Client: The target is a STAS/SEC14 domain-containing protein from Candidatus Buchananbacteria.

Target sequence: MLTDFELLKTFSVSKQGEKIIKLVMFQGVTDVATNIRQAELIDQAINNVLINDNKFNGLVDLSALGPAAHYPSPKARQIYSDLVNQERLEKIAVIAPQLILRSIMHFIATKTMTNKPIKFFKDYNTALNWLMDKNETFLQIG

Starting binder: LKKGMTLLEQLEEILKNSSDDEFEDNVDKFFEEIFDDPSIEFSKKEMAQIISKLMAELKKRFGLEFKFYMN

Backbone model:
Amino acid sequence: MLTDFELLKTFSVSKQGEKIIKLVMFQGVTDVATNIRQAELIDQAINNVLINDNKFNGLVDLSALGPAAHYPSPKARQIYSDLVNQERLEKIAVIAPQLILRSIMHFIATKTMTNKPIKFFKDYNTALNWLMDKNETFLQIG
Amino acid sequence: LKKGMTLLEQLEEILKNSSDDEFEDNVDKFFEEIFDDPSIEFSKKEMAQIISKLMAELKKRFGLEFKFYMN
């Protein structure tokens, strides 16, 4: 079981510019209690960066994850769903270069039951361009 | 809409009909269609079956290994 100190090394949260909150995942965790604690620490880190009522976009970078993924426990999924459904969040880009990881993340995102735009990308630059584009219908892929 | 195919059967059809060059794009489109359609429901068991099938196919075609953990 990892300590909070060790868990804080498994991700990073930062602002990128004025409107983007970037979450980078370095390592997933398998133990149910540790999985819940990781989600709690991510939630705290995001809230620490979001001190005001301003709208923001999410950038979730999974490119550093190894060849394993963990389906979040029910409590962890609720924490992530609450983060996704908050009023201040406008849209989310997810970077997952590995096909299997993108596929898993689609399933997880479906379970949040959100109407927020969530798009999945192979690389950082296309994800960032989509997050910065205020005219989404002009640049919509598909 | 009443095609009678499960999500797993739809994935299997995609895998059968995709060349290695088309594989990734076709799989991405499959998952995007599931995400974009709120009328599509699936169980945790169905998700596990779909991911397991995809992992097996990735290993068969490209030698890629991946571990997926569910609680």
């Amino acid at each position: 079981m990892l300590t909070d100190f060790e868990l804080l090394k498994t991700f990073s949260v930062s602002k990128q510019g004025e409107k983007i909150i970037k979450l980078v995942m370095f390592q997933g965790v398998t133990d149910v209690a540790t999985n819940i604690r990781q989600a709690e620490l991510i939630d705290q880190a995001i809230n620490n960066v979001l001190i005001n009522d301003n709208k923001f976009n999410g950038l979730v970078d999974l490119s550093a994850l190894g060849p394993a993924a963990h389906y979040p426990s029910p409590k962890a999924r609720q924490i992530y769903s609450d983060l996704v459904n908050q009023e201040r969040l406008e849209k989310i880009a997810v970077i997952a270069p590995q096909l299997i990881l993108r596929s898993i993340m689609h399933f997880i995102a479906t379970k949040t039951m959100t109407n927020k735009p969530i798009k999945f990308f192979k690389d950082y630059n296309t994800a960032l361009n989509w997050l910065m584009d205020k005219n989404e219908t002009f640049l919509q892929i598909g | 809409l009443k095609k009678g195919m499960t999500l797993l059967e739809q994935l299997e059809e995609i895998l059968k009909n995709s060349s290695d060059d088309e594989f990734e794009d076709n799989v991405d489109k499959f998952f995007e269609e599931i995400f974009d359609d709120p009328s599509i429901e699936f169980s945790k068991k169905e998700m596990a079956q779909i991911i397991s099938k995809l992992m097996a196919e990735l290993k068969k075609r490209f030698g890629l290994e991946f571990k997926f953990y569910m609680n």

Consultant: All structures and outcomes here are computed predictions, and real binding may differ.

Client: What happens when the binder changes Ile50 to Thr and Phe66 to Gln?

Consultant: Ile50 rests against target Phe107, and Phe66 against target Pro67, Ala68, Ala69, Ile100 and Ile104. The design ranks far worse, with no reliable placement on the target. Both changes put polar groups against greasy surfaces, a plausible cost, though either could be responsible.

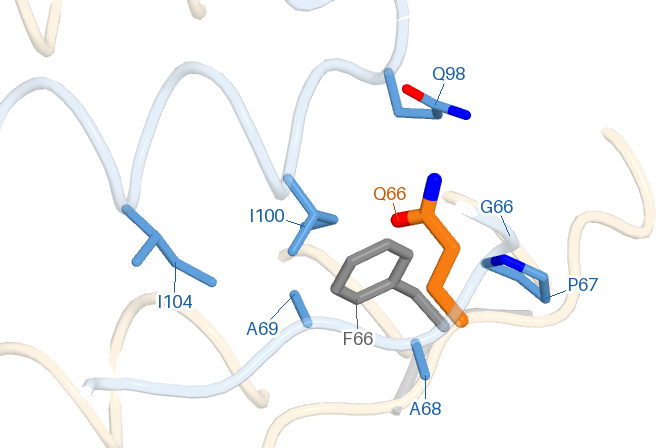
Phe66 to Gln near target Pro67, Ile100 and Ile104, with the old side chain gray, the new orange and target residues blue. The close-ups each come from a single predicted structure, whose polar contacts are dashed; the text goes by what most predictions agree on, which may be fewer bonds.

Client: And Glu32 to Arg with Tyr69 to Phe?

Consultant: Glu32 grazes target His106. Tyr69, in the binder's strand, contacts target Thr30 and His70 and forms backbone hydrogen bonds with target Ala69 and Tyr71. This ranks far worse, and its position is uncertain. Phe could keep those backbone bonds, so the reversed charge or missing hydroxyl may matter.

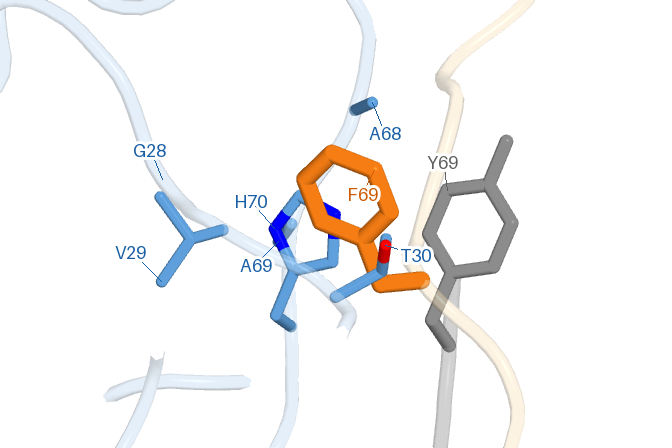
Tyr69 to Phe, overlaid on the earlier pose, near target Thr30 and His70.

Client: What about Val27 to Phe and Phe31 to Leu?

Consultant: Both sit in the binder's second helix, Val27 against target Leu99 and Phe31 against target Ser103, His106 and Phe107. The pair ranks far worse. Phe27 still meets Leu99, but Leu31 loses Phe107. Shorter reach at 31 or crowding at 27 could explain it.

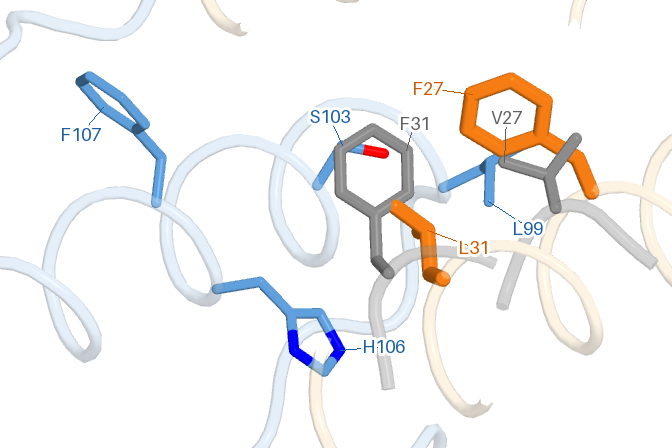
Phe31 to Leu and Val27 to Phe beside target Leu99, Ser103, His106 and Phe107.

Client: How do Phe23 to Asp and Met70 to Thr fare?

Consultant: Phe23 covers target Leu99, while Met70 lies against target Tyr71. They rank far worse, with no dependable complex predicted. A carboxylate is a poor partner for leucine, and Thr may be too short to reach the tyrosine.

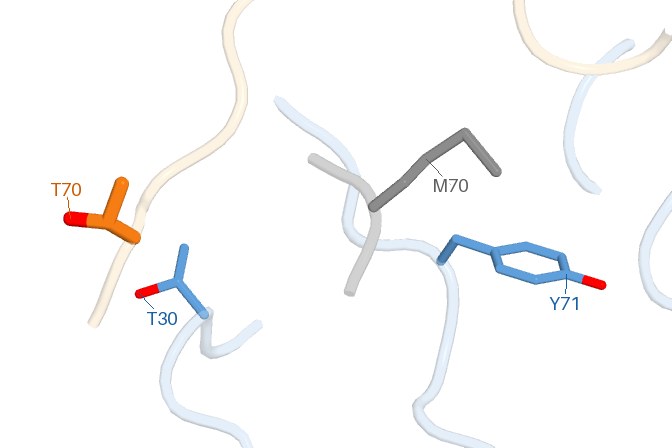
Met70 to Thr, overlaid on the earlier pose, near target Thr30 and Tyr71.

Client: Suppose we change Phe35 to Leu and Asn71 to Gly?

Consultant: Phe35 contacts target His106, Ala109, Thr110 and Ile118. Asn71, the binder's last residue, hydrogen-bonds to the target's Thr30 backbone and touches its Val32. The result ranks far worse. Leu35 retains only His106, Gly71 merely brushes target Tyr71, and binder Phe42 loses target Thr110. Thinner contact at both sites probably contributes.

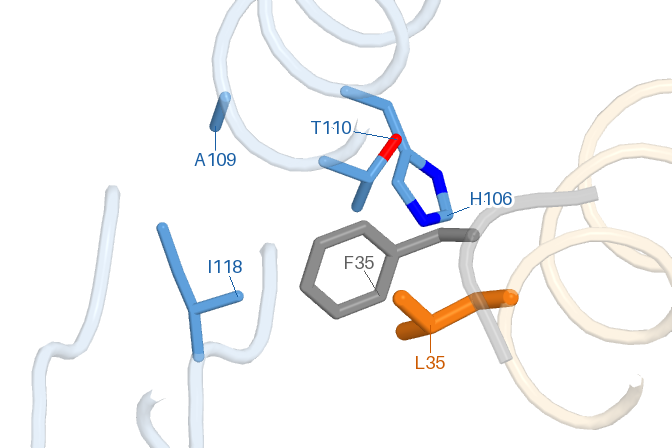
Phe35 to Leu beside target His106, Ala109, Thr110 and Ile118.

Client: What of Asp28 to Gln and Lys67 to Ile?

Consultant: Asp28 forms a salt bridge with target Arg102. Lys67 touches target Ala68 and pairs its backbone with target Pro67 and Ala69. This design ranks far worse and cannot be placed with confidence. Neutral Gln cannot form that salt bridge, a likely cost, although Ile67 may share the blame.

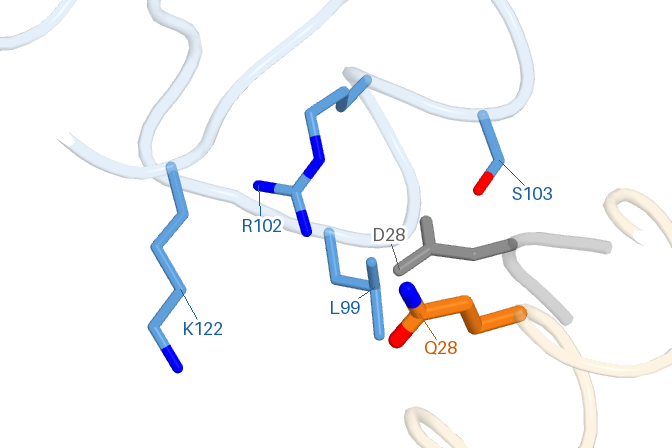
Asp28 to Gln near target Arg102 and Lys122.

Client: And Met55 to Phe with Asn71 to Leu?

Consultant: Met55, in the third helix, leans on target Ile100; Asn71 has its bond to the target's Thr30 backbone. Together they rank far worse, leaving the binding arrangement unresolved. A rigid ring may crowd Ile100, and Leu has no side-chain group for hydrogen bonding.

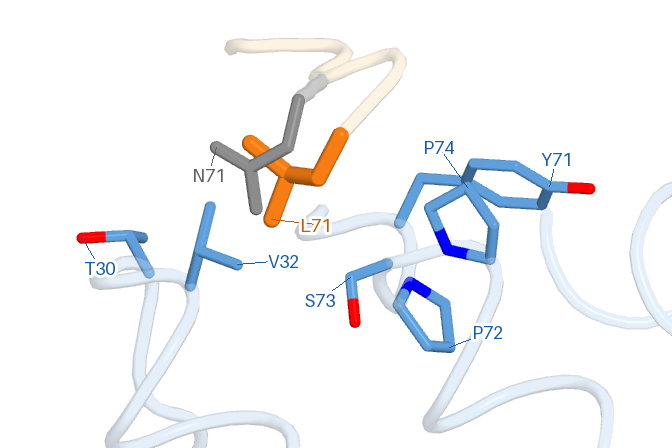
Asn71 to Leu near target Thr30, Val32 and Ser73.

Client: How about Glu65 to Asp and Phe66 to His?

Consultant: In the loop before the strand, Glu65 skims target Pro67, while Phe66 spans the patch from there to target Ile104. The design ranks worse. Asp65 remains marginal. His66 hydrogen-bonds to the Pro67 backbone and keeps Ile100, but covers less of the patch, which may account for the decline.

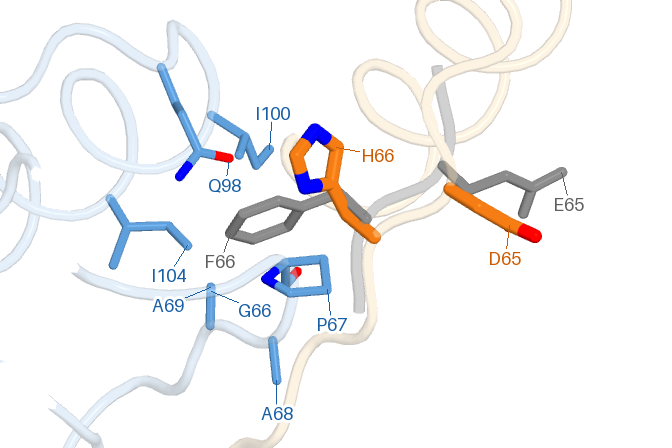
Phe66 to His and Glu65 to Asp near target Pro67, Ile100 and Ile104.

Client: What comes of Met47 to Phe and Met70 to Leu?

Consultant: Both methionines touch target Tyr71, and Met47 also reaches target Phe107. This one ranks worse. Leu70 keeps its contact, but Phe47 trades Tyr71 for target Ile104. Binder Phe31 loses Phe107, and binder Phe42 loses target Thr110 and its backbone bond to target Lys111. The stiffer ring may displace its neighbors.

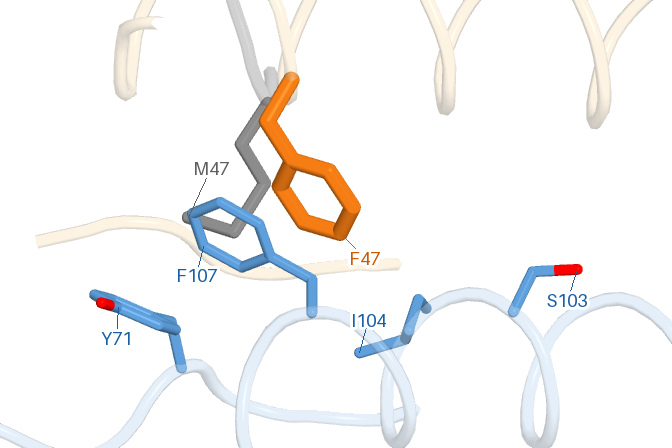
Met47 to Phe among target Tyr71, Ile104 and Phe107.

Client: And Asp25 to Ala with Phe31 to Ser?

Consultant: Asp25 only just reaches target Lys122, whereas Phe31 lies across target Ser103, His106 and Phe107. The combination ranks far worse. Ala25 makes no lasting contact, and Ser31 only hydrogen-bonds to Ser103. Binder Phe35 shifts toward the vacancy, and binder Glu24 loses its salt bridge to Lys122. Removing the large side chain is the likelier cause.

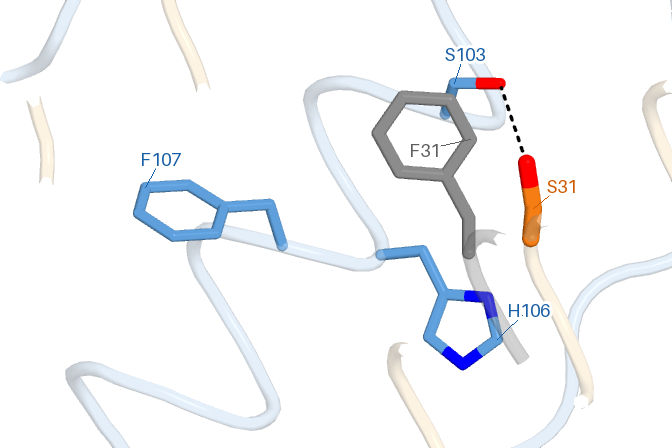
Phe31 to Ser beside target Ser103, His106 and Phe107.

Client: What about Phe42 to Trp and Ile51 to Thr?

Consultant: Phe42, in a loop, nestles against target Phe107, Thr110 and Lys111. Ile51 meets target Ile100, Ser103, Ile104 and Phe107. The design ranks far worse, without a trustworthy pose. Trp may be too bulky, or Thr too small and polar for so central a hydrophobic spot.

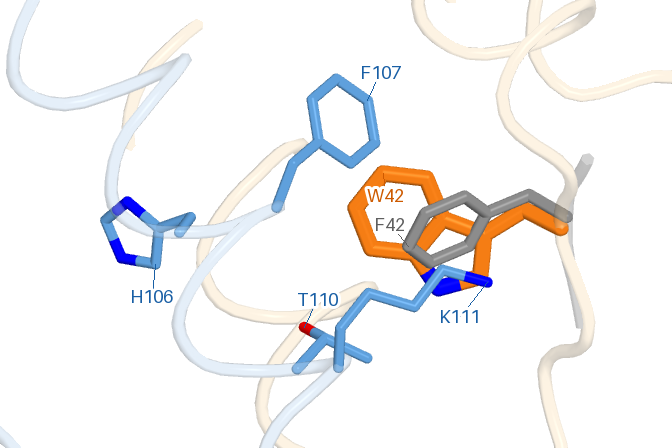
Phe42 to Trp, overlaid on the earlier pose, near target Phe107, Thr110 and Lys111.

Client: Then Phe66 to Val and Phe68 to Trp?

Consultant: Phe66 and Phe68 both touch target Ala69 and Ile104, and Phe68 also meets target Tyr71. These changes rank far worse, and the prediction finds no convincing fit. Shrinking one side chain while enlarging its neighbor may disturb the strand's seating. The starting binder remains the incumbent.

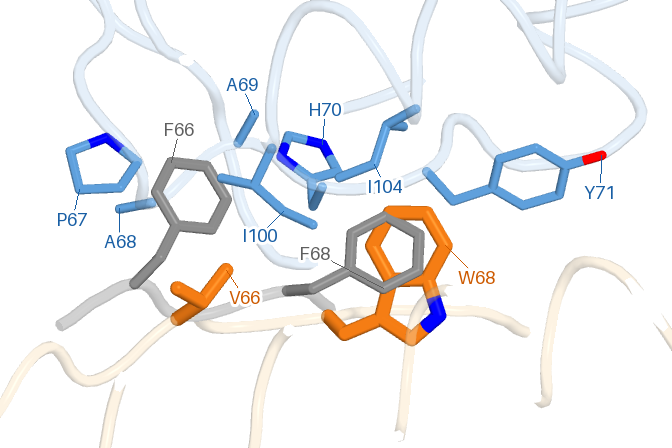
Phe66 to Val and Phe68 to Trp near target Ala69, Tyr71 and Ile104.

Client: How do Phe35 to Gln and Ile40 to Val do?

Consultant: Phe35 sits against target His106, Ala109, Thr110 and Ile118, while Ile40, in a loop, has no persistent target contact. This design ranks better and becomes the incumbent, carrying both changes forward. Gln35 hydrogen-bonds to His106 and the Ile118 backbone, suggesting that this site rewards an amide able to satisfy polar groups. Val40 stays clear of the target but could help indirectly.

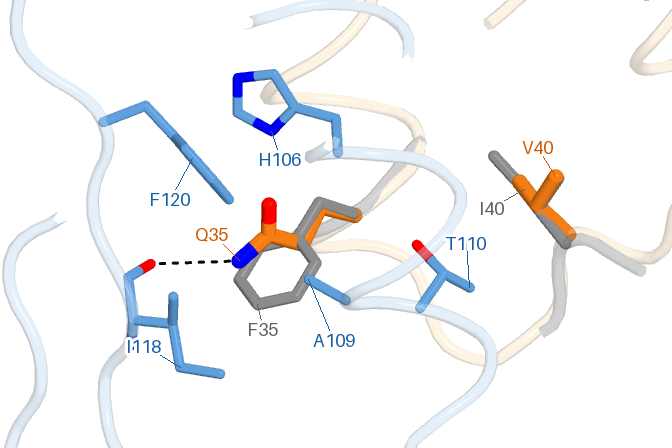
Phe35 to Gln and Ile40 to Val, with target His106, Ala109 and Ile118.

Client: From there, what about Lys44 to Asp and Glu65 to Asp?

Consultant: Lys44, in the third helix, has no regular partner on the target, and Glu65 skims target Pro67. The pair ranks better, so both changes enter the incumbent. Asp44 forms a salt bridge with target Arg77, the likeliest gain, since Asp65 still only grazes Pro67. Elsewhere, binder Asn71 gains a bond to the target's Val29 backbone, and binder Phe66 exchanges target Ile104 for Leu101.

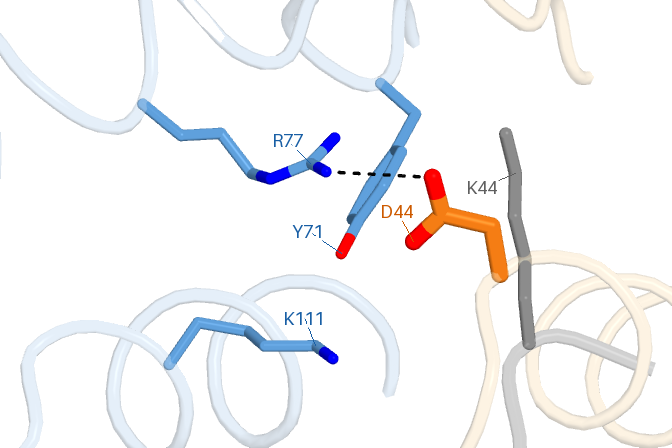
Lys44 to Asp near target Tyr71, Arg77 and Lys111.

Client: And Met55 to Ile with Phe66 to His?

Consultant: Both old residues touch target Ile100, and Phe66 also covers target Pro67, Ala68, Ala69 and Leu101. The ranking is about level, so the incumbent stays. Ile55 and His66 both keep Ile100, and His66 bonds to the Pro67 backbone. His therefore seems tolerable here, though the contacts don't explain why the earlier His66 design fares worse.

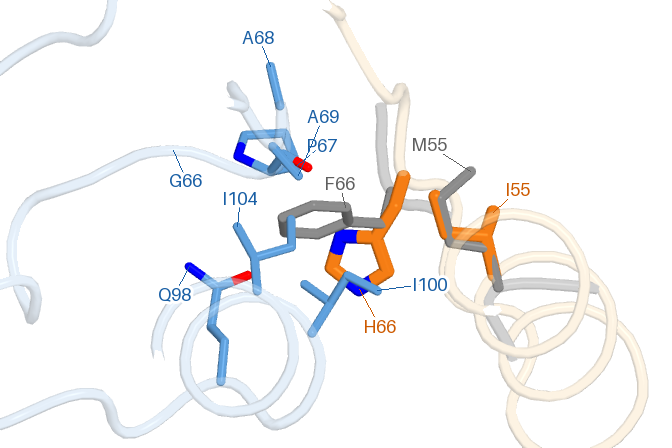
Phe66 to His and Met55 to Ile near target Pro67 and Ile100.

Client: What about Ile34 to Val and Met55 to Ile?

Consultant: Ile34 rests on target Phe107, and Met55 on target Ile100. The design ranks much the same, and neither change is kept. Val34 only brushes target Phe107 and Thr110, while Ile55 holds its contact. Binder Leu58 replaces binder Ile51 against Ile100, so neighboring hydrophobic residues may compensate for one another.

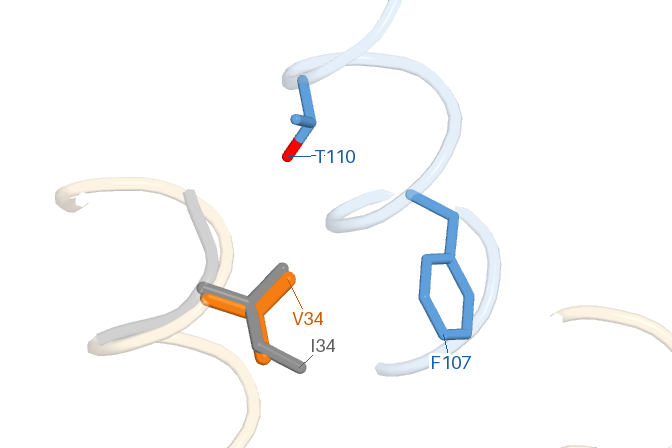
Ile34 to Val beside target Phe107 and Thr110.

Client: And Phe31 to Met with Ile34 to Val?

Consultant: Both old residues contact target Phe107, with Phe31 also on target Ser103 and His106. This roughly ties with the incumbent, which stands. Val34 again makes only light contact, but Met31 preserves the ring's partners, including the Phe107 that Leu and Ser miss. Hydrophobic reach may matter more here than aromaticity.

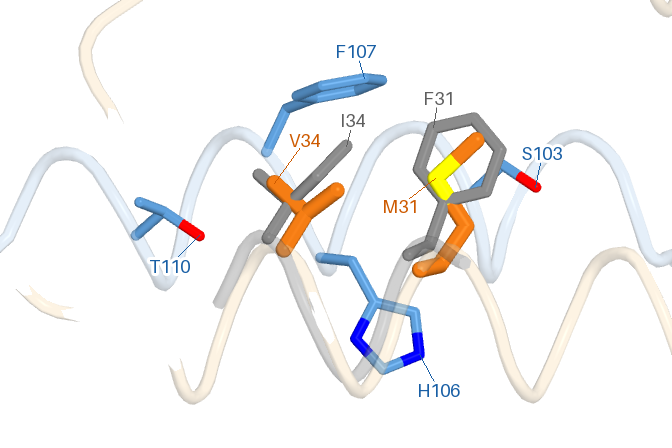
Phe31 to Met and Ile34 to Val beside target Ser103, His106 and Phe107.

Client: What happens with Glu24 to Val and Gln35 to Glu?

Consultant: Glu24 touches target Leu99 and forms salt bridges with target Arg102 and Lys122. Gln35 touches target Ala109 and bonds to target His106 and the Ile118 backbone. The design ranks far worse, with no credible docking. Val cannot form salt bridges, and charged Glu cannot donate a hydrogen bond as Gln does; either loss could suffice.

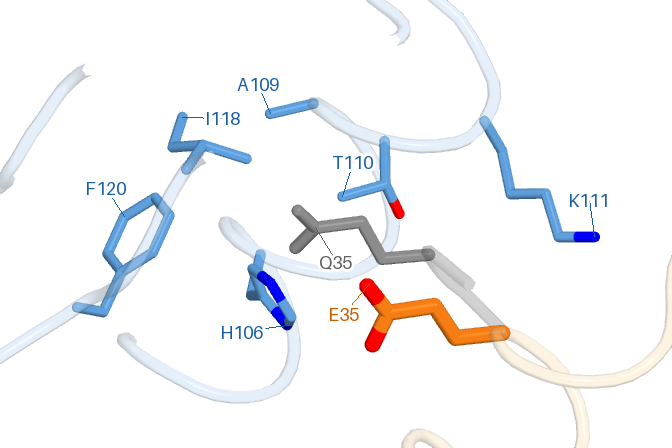
Gln35 to Glu near target His106, Ala109 and Ile118.

Client: Which design is best overall, and what does this target want?

Consultant: The incumbent, carrying Phe35 to Gln, Ile40 to Val, Lys44 to Asp and Glu65 to Asp. It ranks far better than the start and has a confidently predicted interface.

Final sequence: LKKGMTLLEQLEEILKNSSDDEFEDNVDKFFEEIQDDPSVEFSDKEMAQIISKLMAELKKRFGLDFKFYMN

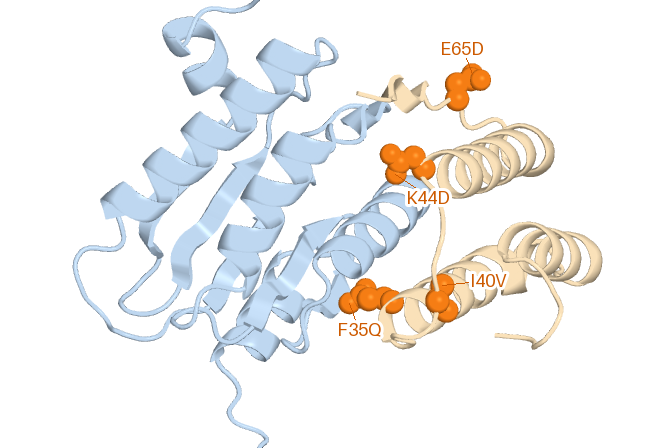
The whole final complex, with the target pale blue, the binder pale orange and side chains that differ from the start as orange spheres.

Consultant: The predictions favor hydrophobic cover along the target helix from Leu99 to Lys111. Binder Phe23 and Val27 meet its Leu99, while binder Phe31, Phe42, Met47, Ile50 and Ile51 surround its Phe107. Position 31 appears to need a long hydrophobic side chain, Phe or Met, while 34 tolerates Ile or Val and 55 Met or Ile.

They also favor a binder strand whose Lys67 and Tyr69 pair backbones with the target between its Pro67 and Tyr71, supported by rings at binder 66 and 68 and ending in Asn71. Around this core, the preferred polar residues are binder Glu24 and Asp28 facing the target's Arg102 and Lys122 patch, Asp44 facing target Arg77, and neutral Gln35 linking target His106 and Ile118.

Designs that put small polar residues in the core, add bulk at binder 27, 42, 47, 55 or 68, or remove the acids at 24 or 28 rank worse, so those changes look best avoided. Since every change comes paired with another, each position's individual preference remains an inference.